# Shaping a minibinder against an archaeal Lsm protein

The target is an Lsm C-terminal domain-containing protein from unclassified Candidatus Heimdallarchaeota.

Target sequence: MSANLSRNYKTEMNAFAGHNVIIETTNGKKIKGLLIGLNADDMSMILGDATVNDVNHHRLFLSGKIISEMYLGEAPFNIAGLKTALEEVFKKSGVKYYDDTQTIVVMDRYKVKEGGVEGEGPIADRIRRIWQSHIDQYKTDGPSE

Starting binder: SYAEEASDYMIELMYLLGDNKITNEVFDLLEEGKYDDAKNYVRKNVKKKDQKEPLKKIDKIIELLIKIAKENQ

Modelled complex:
Amino acid sequence: MSANLSRNYKTEMNAFAGHNVIIETTNGKKIKGLLIGLNADDMSMILGDATVNDVNHHRLFLSGKIISEMYLGEAPFNIAGLKTALEEVFKKSGVKYYDDTQTIVVMDRYKVKEGGVEGEGPIADRIRRIWQSHIDQYKTDGPSE
Amino acid sequence: SYAEEASDYMIELMYLLGDNKITNEVFDLLEEGKYDDAKNYVRKNVKKKDQKEPLKKIDKIIELLIKIAKENQ
């Protein structure tokens, strides 16, 4: 049981990597950014595109000793999963993904992004329902009580 | 709902036509209410041997689109 809990702790700590996090430091600063790297043994961290008191940094190293609390931000949008869900309906040939704009295009016509679906009509509405179901599955508020 | 039924038939039509350009032109015409133009586009741009099922699906889609329009009055 103790070893099982220790394995769970490391797994859950490592699951923060790749996510946006909100960090409160021991001196009361709030830091936001993408957790690129985490050393779970000493809690040292590397953040990308981090904001410290409204100042942005491309990379930020944090000593584990200054971390008081860390929260998960919103879960990352799983665009690959959405693409797969759309391919089940529209075939692989009907669904294209453009990584530079993070946009899925269905039937060379309907644009699908994290923020929603462009287009009107019954097909657009069907795509919007697939998008909404996918969003609802992956949406989080972050850690709170 | 009529919109869900319409989307089902429109997806079946997409599979039957098999070409995104043809399908999108048909969908544009249907959504603009140009029902005869949509059917004529199929007659003009799809091989005659392949027209029967697409035209049947288009008739069903038109019926549903008319019902959707009446709901929105």
């Amino acid at each position: 049981m103790s070893a099982n809990l220790s394995r769970n702790y490391k797994t859950e700590m490592n699951a923060f990597a790749g996510h946006n996090v909100i960090i409160e430091t021991t001196n009361g600063k709030k830091i936001k950014g993408l957790l690129i790297g985490l050393n779970a043994d000493d809690m040292s961290m590397i953040l990308g595109d981090a904001t410290v008191n409204d100042v942005n940094h491309h990379r930020l190293f944090l000593s584990g000793k200054i971390i008081s609390e860390m929260y998960l931000g919103e879960a990352p949008f799983n665009i690959a999963g959405l693409k797969t869900a759309l391919e089940e309906v529209f075939k692989k040939s009907g669904v294209k993904y453009y990584d530079d704009t993070q946009t899925i295009v269905v039937m060379d016509r309907y644009k699908v992004k994290e923020g929603g679906v462009e287009g009107e009509g019954p097909i657009a509405d069907r795509i919007r329902r697939i998008w909404q179901s996918h969003i609802d599955q992956y949406k989080t508020d972050g850690p709170s009580e | 709902s009529y919109a869900e039924e319409a989307s089902d038939y429109m997806i079946e039509l997409m599979y039957l036509l098999g070409d995104n350009k043809i399908t999108n032109e048909v969908f544009d015409l249907l959504e603009e209410g140009k029902y005869d133009d949509a059917k004529n586009y199929v007659r003009k741009n799809v091989k005659k041997k392949d027209q029967k099922e697409p035209l049947k699906k288009i008739d069903k889609i038109i019926e549903l689109l008319i019902k959707i329009a009446k709901e929105n009055q």

All structures and binding outcomes here are computed predictions, and none comes from an assay.

## Around the target's P122, R109 and K91

Can the E31R/L65Y design out-bind the starting binder? Yes, it is predicted to, and it becomes the parent sequence. On binder helix 4, Y65 packs against target P122, which leucine only grazed. On helix 2, R31 replaces a salt bridge to target R109 with a like-charge encounter, and binder N24 loses a backbone hydrogen bond to that arginine. The new packing may outweigh these costs, but neither mutation is tested alone.

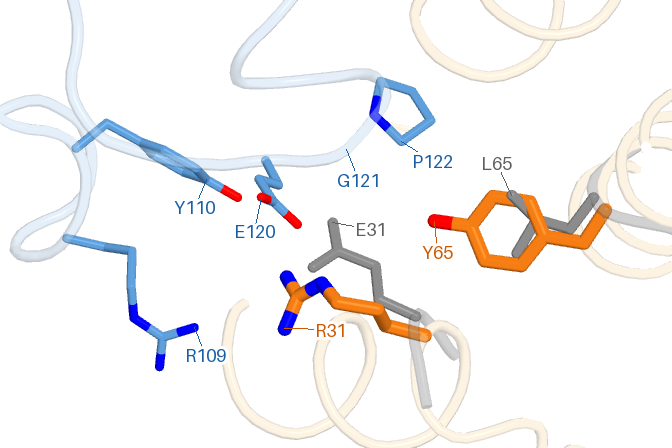
E31R/L65Y near target R109 and P122, with old side chains in gray, new ones in orange and target residues in blue. The close-ups each come from a single predicted structure, whose polar contacts are dashed; the text counts only contacts that most of the models share.

Does N20D/F27W/R31E improve binding to the target? Yes, in the prediction, and all three helix 2 mutations carry forward. D20 gives up target M107 and D108 for a salt bridge to K91 and a hydrogen bond to S93. The larger W27 keeps phenylalanine's contacts with target M107 and I123 and also reaches F90. Restoring E31 removes the repulsion with target R109 and adds a hydrogen bond to Y110. Any of these could contribute.

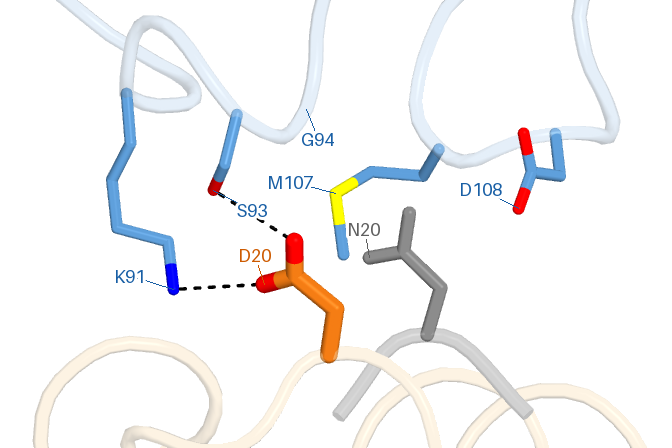
N20D beside target K91, S93, M107 and D108.

Is binding preserved, improved or reduced following D8F/D20E? Predicted binding is reduced, so the parent sequence stays. On binder helix 1, F8 only brushes target R126, where aspartate formed a salt bridge. The longer E20 loses target K91 and S93, resting on M107 with its charge near the acidic D108. Both mutations surrender a favorable charge pair, a likely reason for the decline.

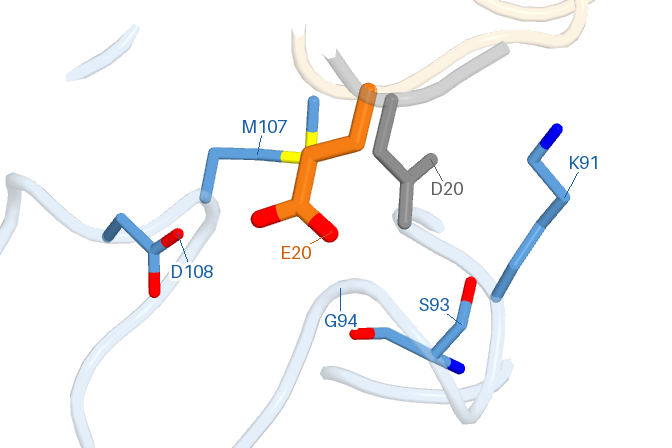
D20E among target K91, S93, M107 and D108.

## Binder helix 1 and position 20

Can A6E/S7T/M14I out-bind the parent sequence? No, it is predicted to fall far short, with no reliable placement on the target. In the parent sequence, A6 and S7 lie against target P122, S7 hydrogen-bonds to R126, and M14 spans F90, K91 and M107. A charge or a branched side chain may fit these spots poorly, though the responsible mutation is unknown.

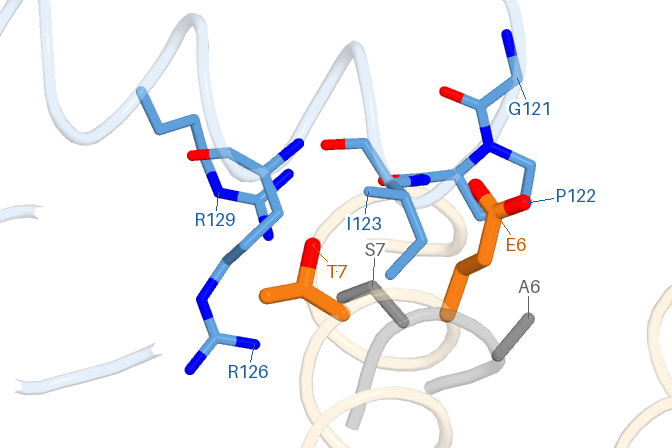
A6E and S7T overlaid on the parent's pose, near target P122, I123 and R126.

Does S7D/D8Y/W27F improve binding? No, it makes predicted binding much worse, and the modelled complex is too uncertain to read. The mutations replace the small serine next to target P122, remove the acid paired with R126, and shrink the ring covering F90, M107 and I123. Their separate effects cannot be told apart.

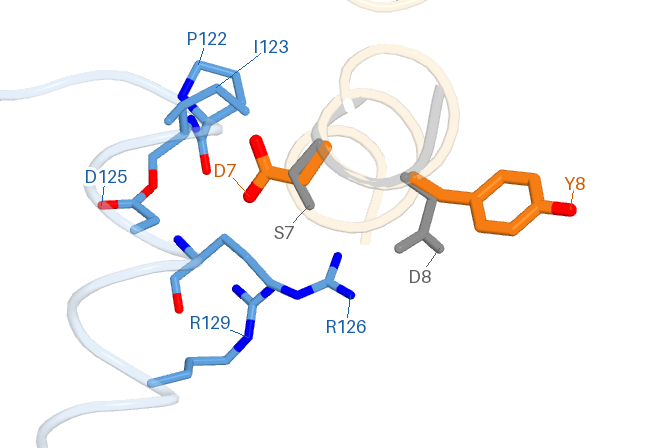
S7D and D8Y superimposed on the parent's pose, beside target P122 and R126.

Is binding preserved, improved or reduced following D20N? It is predicted to improve, and this design becomes the parent sequence. Asparagine gives up the salt bridge to target K91, but hydrogen-bonds to both the side chain and backbone of S93 and packs on M107. Binder S7 also gains a hydrogen bond to target R129, and binder M10 regains target P122. This lone mutation suggests that a compact, neutral amide, able to donate and accept hydrogen bonds, suits the site better than an acid.

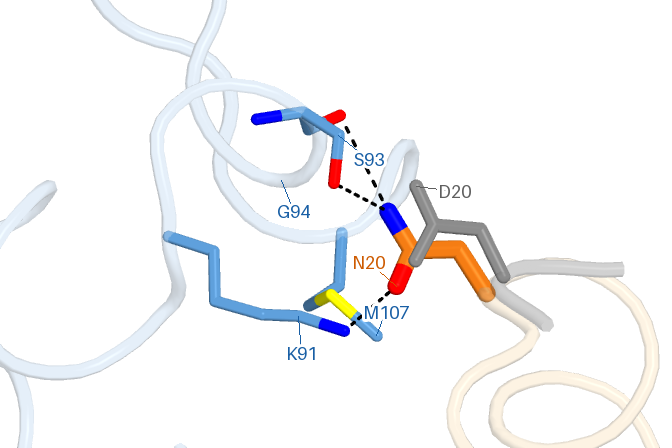
D20N with target K91, S93 and M107.

Can D8L/Y15F/Y65R out-bind the parent sequence? No, its predicted binding is far weaker. L8 touches target R126 but cannot pair with its charge. On helix 1, F15 still packs on target K91, yet lacks the hydroxyl that bonded to the V89 backbone. R65 leaves target P122 and finds no steady partner. Each mutation removes an interaction, so the damage may be shared.

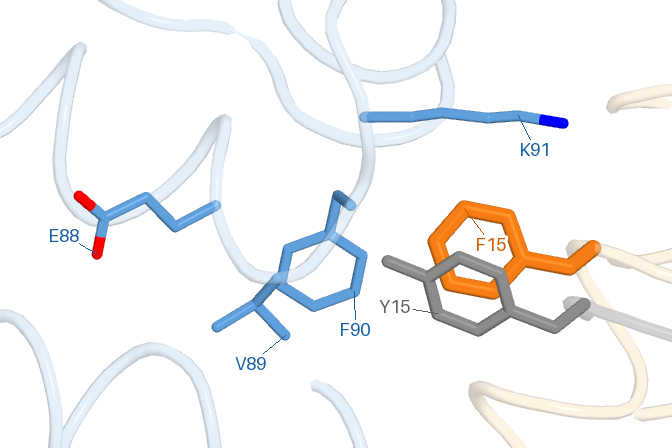
Y15F next to target V89, F90 and K91.

## Facing the target's R109 and R129

Does E4Y/N24E/E31Q improve binding? Yes, according to the prediction, and this is the new parent sequence. On helix 1, Y4 lies against both target R126 and R129, whereas glutamate reached only R129; aromatic rings often pack well on arginine. On helix 2, E24 trades a hydrogen bond to the target M107 backbone for a salt bridge to R109, despite the nearby D108. Q31 remains marginal, while binder W27 gains target Y110. The improvement belongs to the combination.

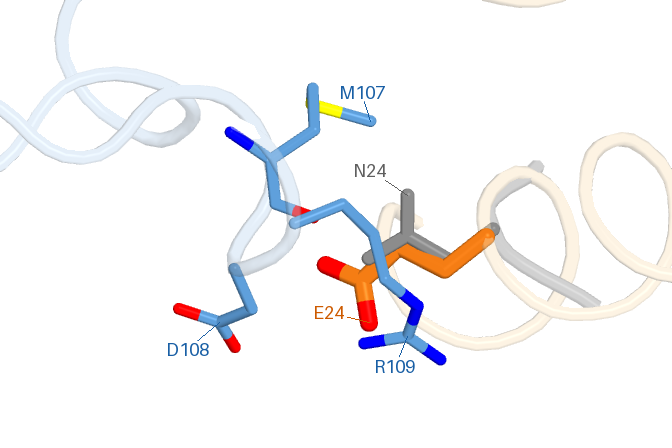
N24E facing target M107, D108 and R109.

Is binding preserved, improved or reduced following A6F/N20W/E24K? It is sharply reduced in the prediction, which yields no trustworthy arrangement. Large rings replace the alanine on target P122 and the asparagine bonded to K91 and S93, while lysine reverses the charge facing R109. Crowding and repulsion are both plausible causes.

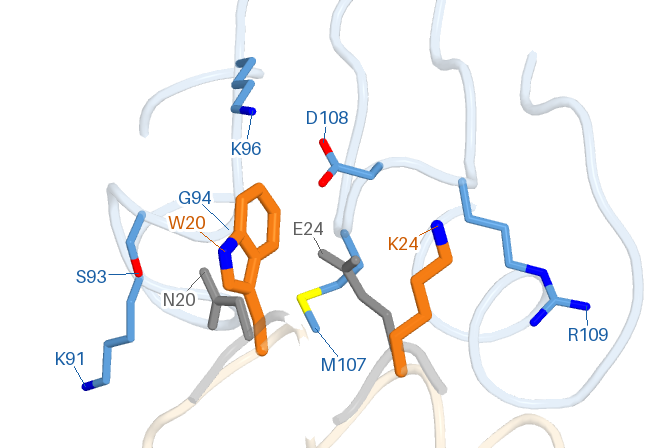
N20W and E24K near target K91, S93, D108 and R109.

Can Y4H/E24H out-bind the parent sequence? No, it is expected to bind much more weakly. H4 packs on and hydrogen-bonds to target R129 but loses R126. H24 does likewise with target R109, giving up the salt bridge and the M107 contact. Binder M14 and N20 also lose their contacts with target K91. The new hydrogen bonds apparently fail to repay these losses.

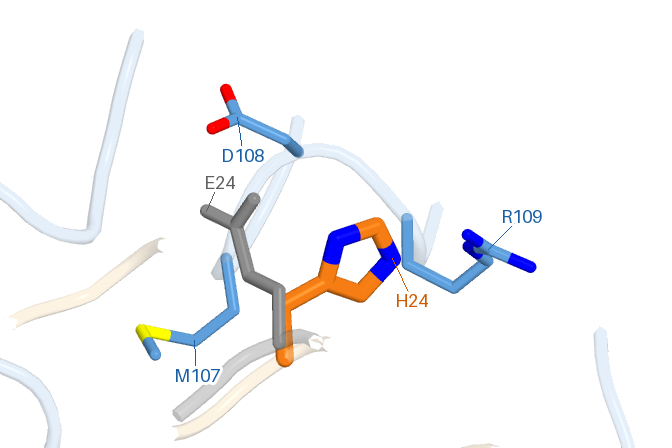
E24H beside target M107, D108 and R109.

## The surface around target F90

Does I11F improve binding? No, this single mutation makes predicted binding far worse and leaves the binder without a dependable position. I11, on helix 1, nestles against target V89, F90 and R126. Phenylalanine is also hydrophobic, so the problem is probably size or shape: its rigid ring may not fit the space isoleucine fills.

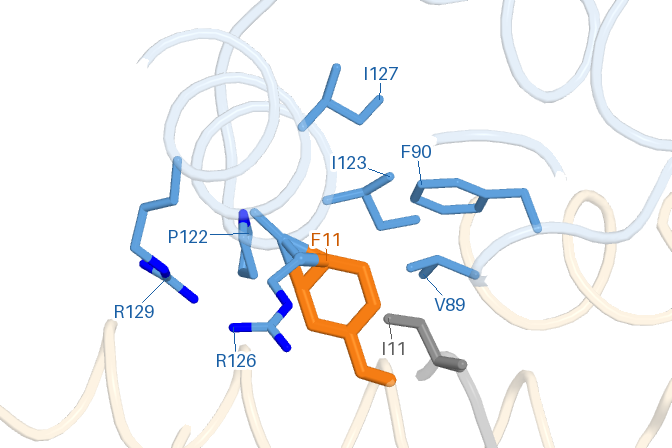
I11F among target V89, F90, I123 and R126.

Is binding preserved, improved or reduced following Y4E/W27F? The prediction is a large reduction, with no credible bound structure. Both mutations restore starting residues, removing the tyrosine on target R126 and R129 and the tryptophan across F90, M107, Y110 and I123. Broad aromatic coverage seems valuable, although this pair cannot show which ring matters more.

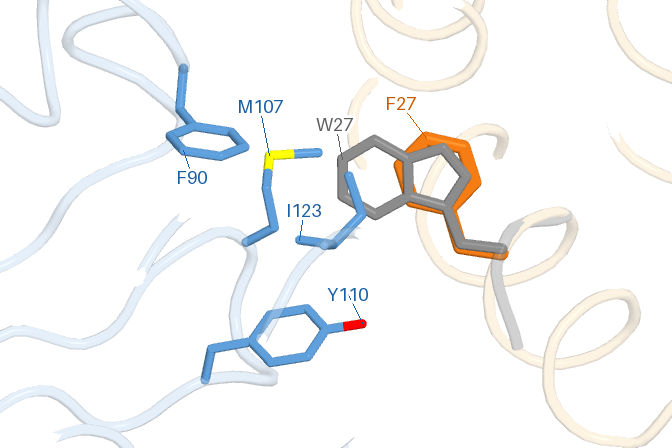
W27F laid onto the parent's pose, with target F90, M107, Y110 and I123.

## Along the target's arginines and P122

Can Y4S/D8S/I68V out-bind the parent sequence? No, it falls short in the prediction. The small S4 loses target R126 and scarcely reaches R129, and S8 offers R126 a hydrogen bond in place of a salt bridge. On helix 4, V68 loses isoleucine's faint contact with target P122. Binder S7 regains its bond to target R129, apparently too little compensation.

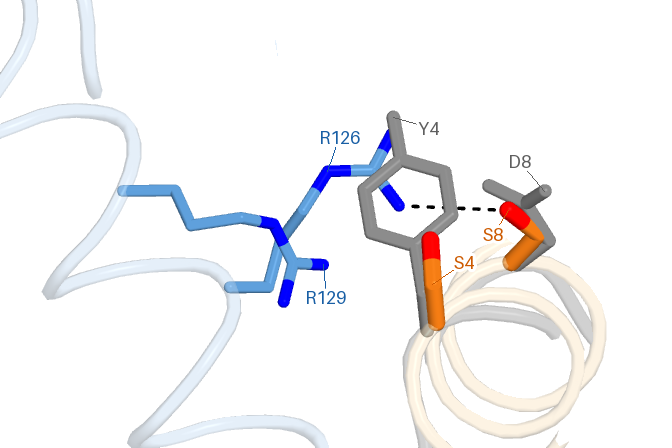
Y4S and D8S opposite target R126 and R129.

Does D28W improve binding? No, predicted binding becomes much worse, and no clear binding mode emerges. D28, on helix 2, both packs against target R109 and forms a salt bridge with it. This lone mutation shows that an aromatic ring does not suit every site facing an arginine, whether because of the lost charge or the added bulk.

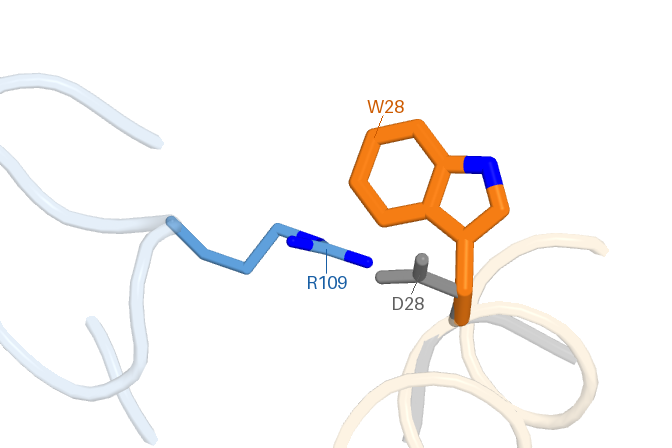
D28W overlaid on the parent's pose at target R109.

Is binding preserved, improved or reduced following A3L/D28A/Y65R? It is predicted to drop steeply, with the binder's placement unresolved. L3 enlarges a helix 1 residue that only skims target P122 and D125, A28 removes the salt bridge to R109, and R65 replaces the ring on P122. Since alanine is small, the result fits a need for charge at position 28, but the other mutations cloud that inference.

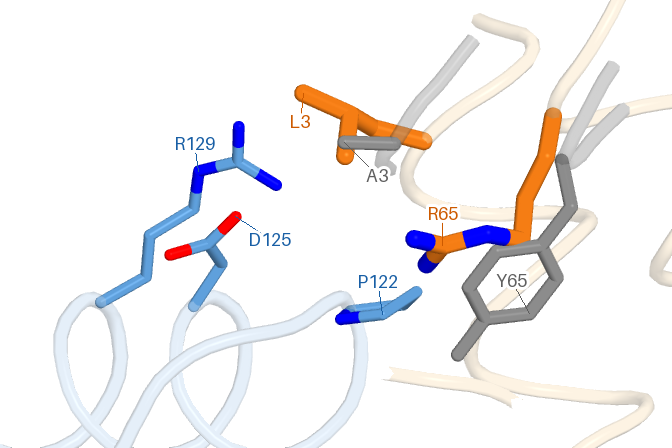
A3L and Y65R near target P122, D125 and R129.

Can E24F/D28T/I68R out-bind the parent sequence? No, it is predicted to trail by a wide margin. F24 packs on target R109 but leaves M107, T28 hydrogen-bonds to R109, and R68 makes no lasting target contact. The arginine thus keeps two neighbors but loses both salt bridges, which may explain the drop.

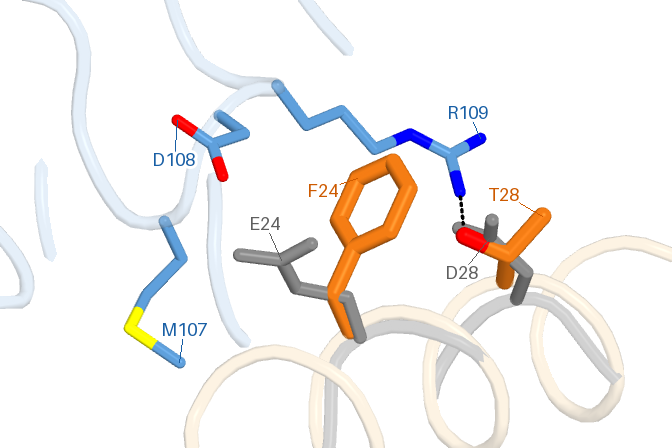
E24F and D28T by target M107, D108 and R109.

Does Y4L/D8R improve binding? No, it greatly weakens predicted binding and gives no convincing complex. Leucine removes the flat ring lying on target R126 and R129, while R8 puts a positive charge where aspartate paired with R126. Repulsion and poorer packing could both contribute.

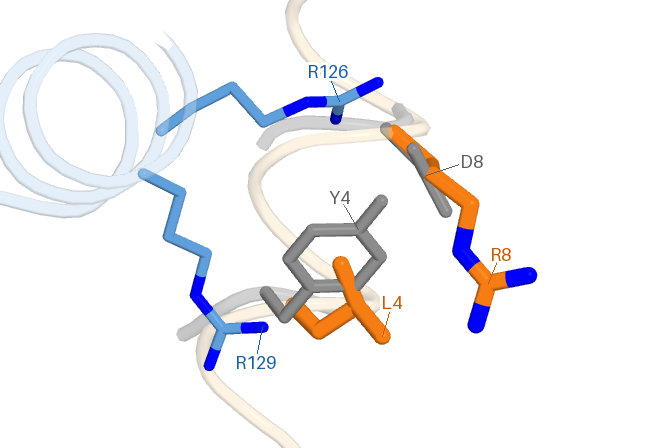
Y4L and D8R superimposed on the parent's pose, facing target R126 and R129.

## What the target wants from a binder

The best design is the parent sequence established by E4Y/N24E/E31Q. It differs from the start by E4Y/N24E/F27W/E31Q/L65Y, has a confidently modelled interface, and is predicted to bind far better.

Final binder: SYAYEASDYMIELMYLLGDNKITEEVWDLLQEGKYDDAKNYVRKNVKKKDQKEPLKKIDKIIELYIKIAKENQ

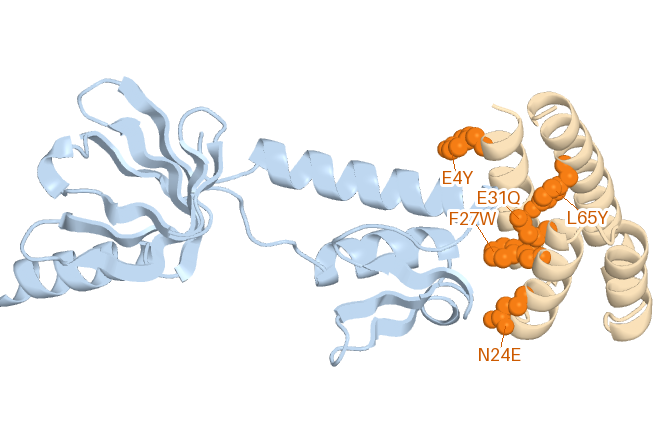
The whole final complex, with the target in pale blue, the binder in pale orange and side chains changed from the start as orange spheres.

The predictions favor a closely fitted hydrophobic center. Binder M10, I11, M14, T23 and W27 together cover target V89, F90, M107, Y110, P122 and I123, with isoleucine clearly preferred to phenylalanine at position 11. Target P122 is met by the small binder residues A6 and S7 and the ring of Y65.

Around that center, the predictions favor acids facing the target's arginines: binder D8 for R126, and E24 and D28 for R109. Binder Y4 adds an aromatic face across target R126 and R129. At the other edge, binder Y15 offers a hydroxyl to the target V89 backbone, and N20 offers a neutral amide to K91 and S93.

The mutations to avoid are those that add bulk at binder positions 6, 11 or 20, put an acid at 20, remove or reverse the charges at 8, 24 and 28, or replace the rings at 4, 27 and 65. Only the preferences at 11, 20 and 28 are supported by single mutations; the rest are inferred from combinations.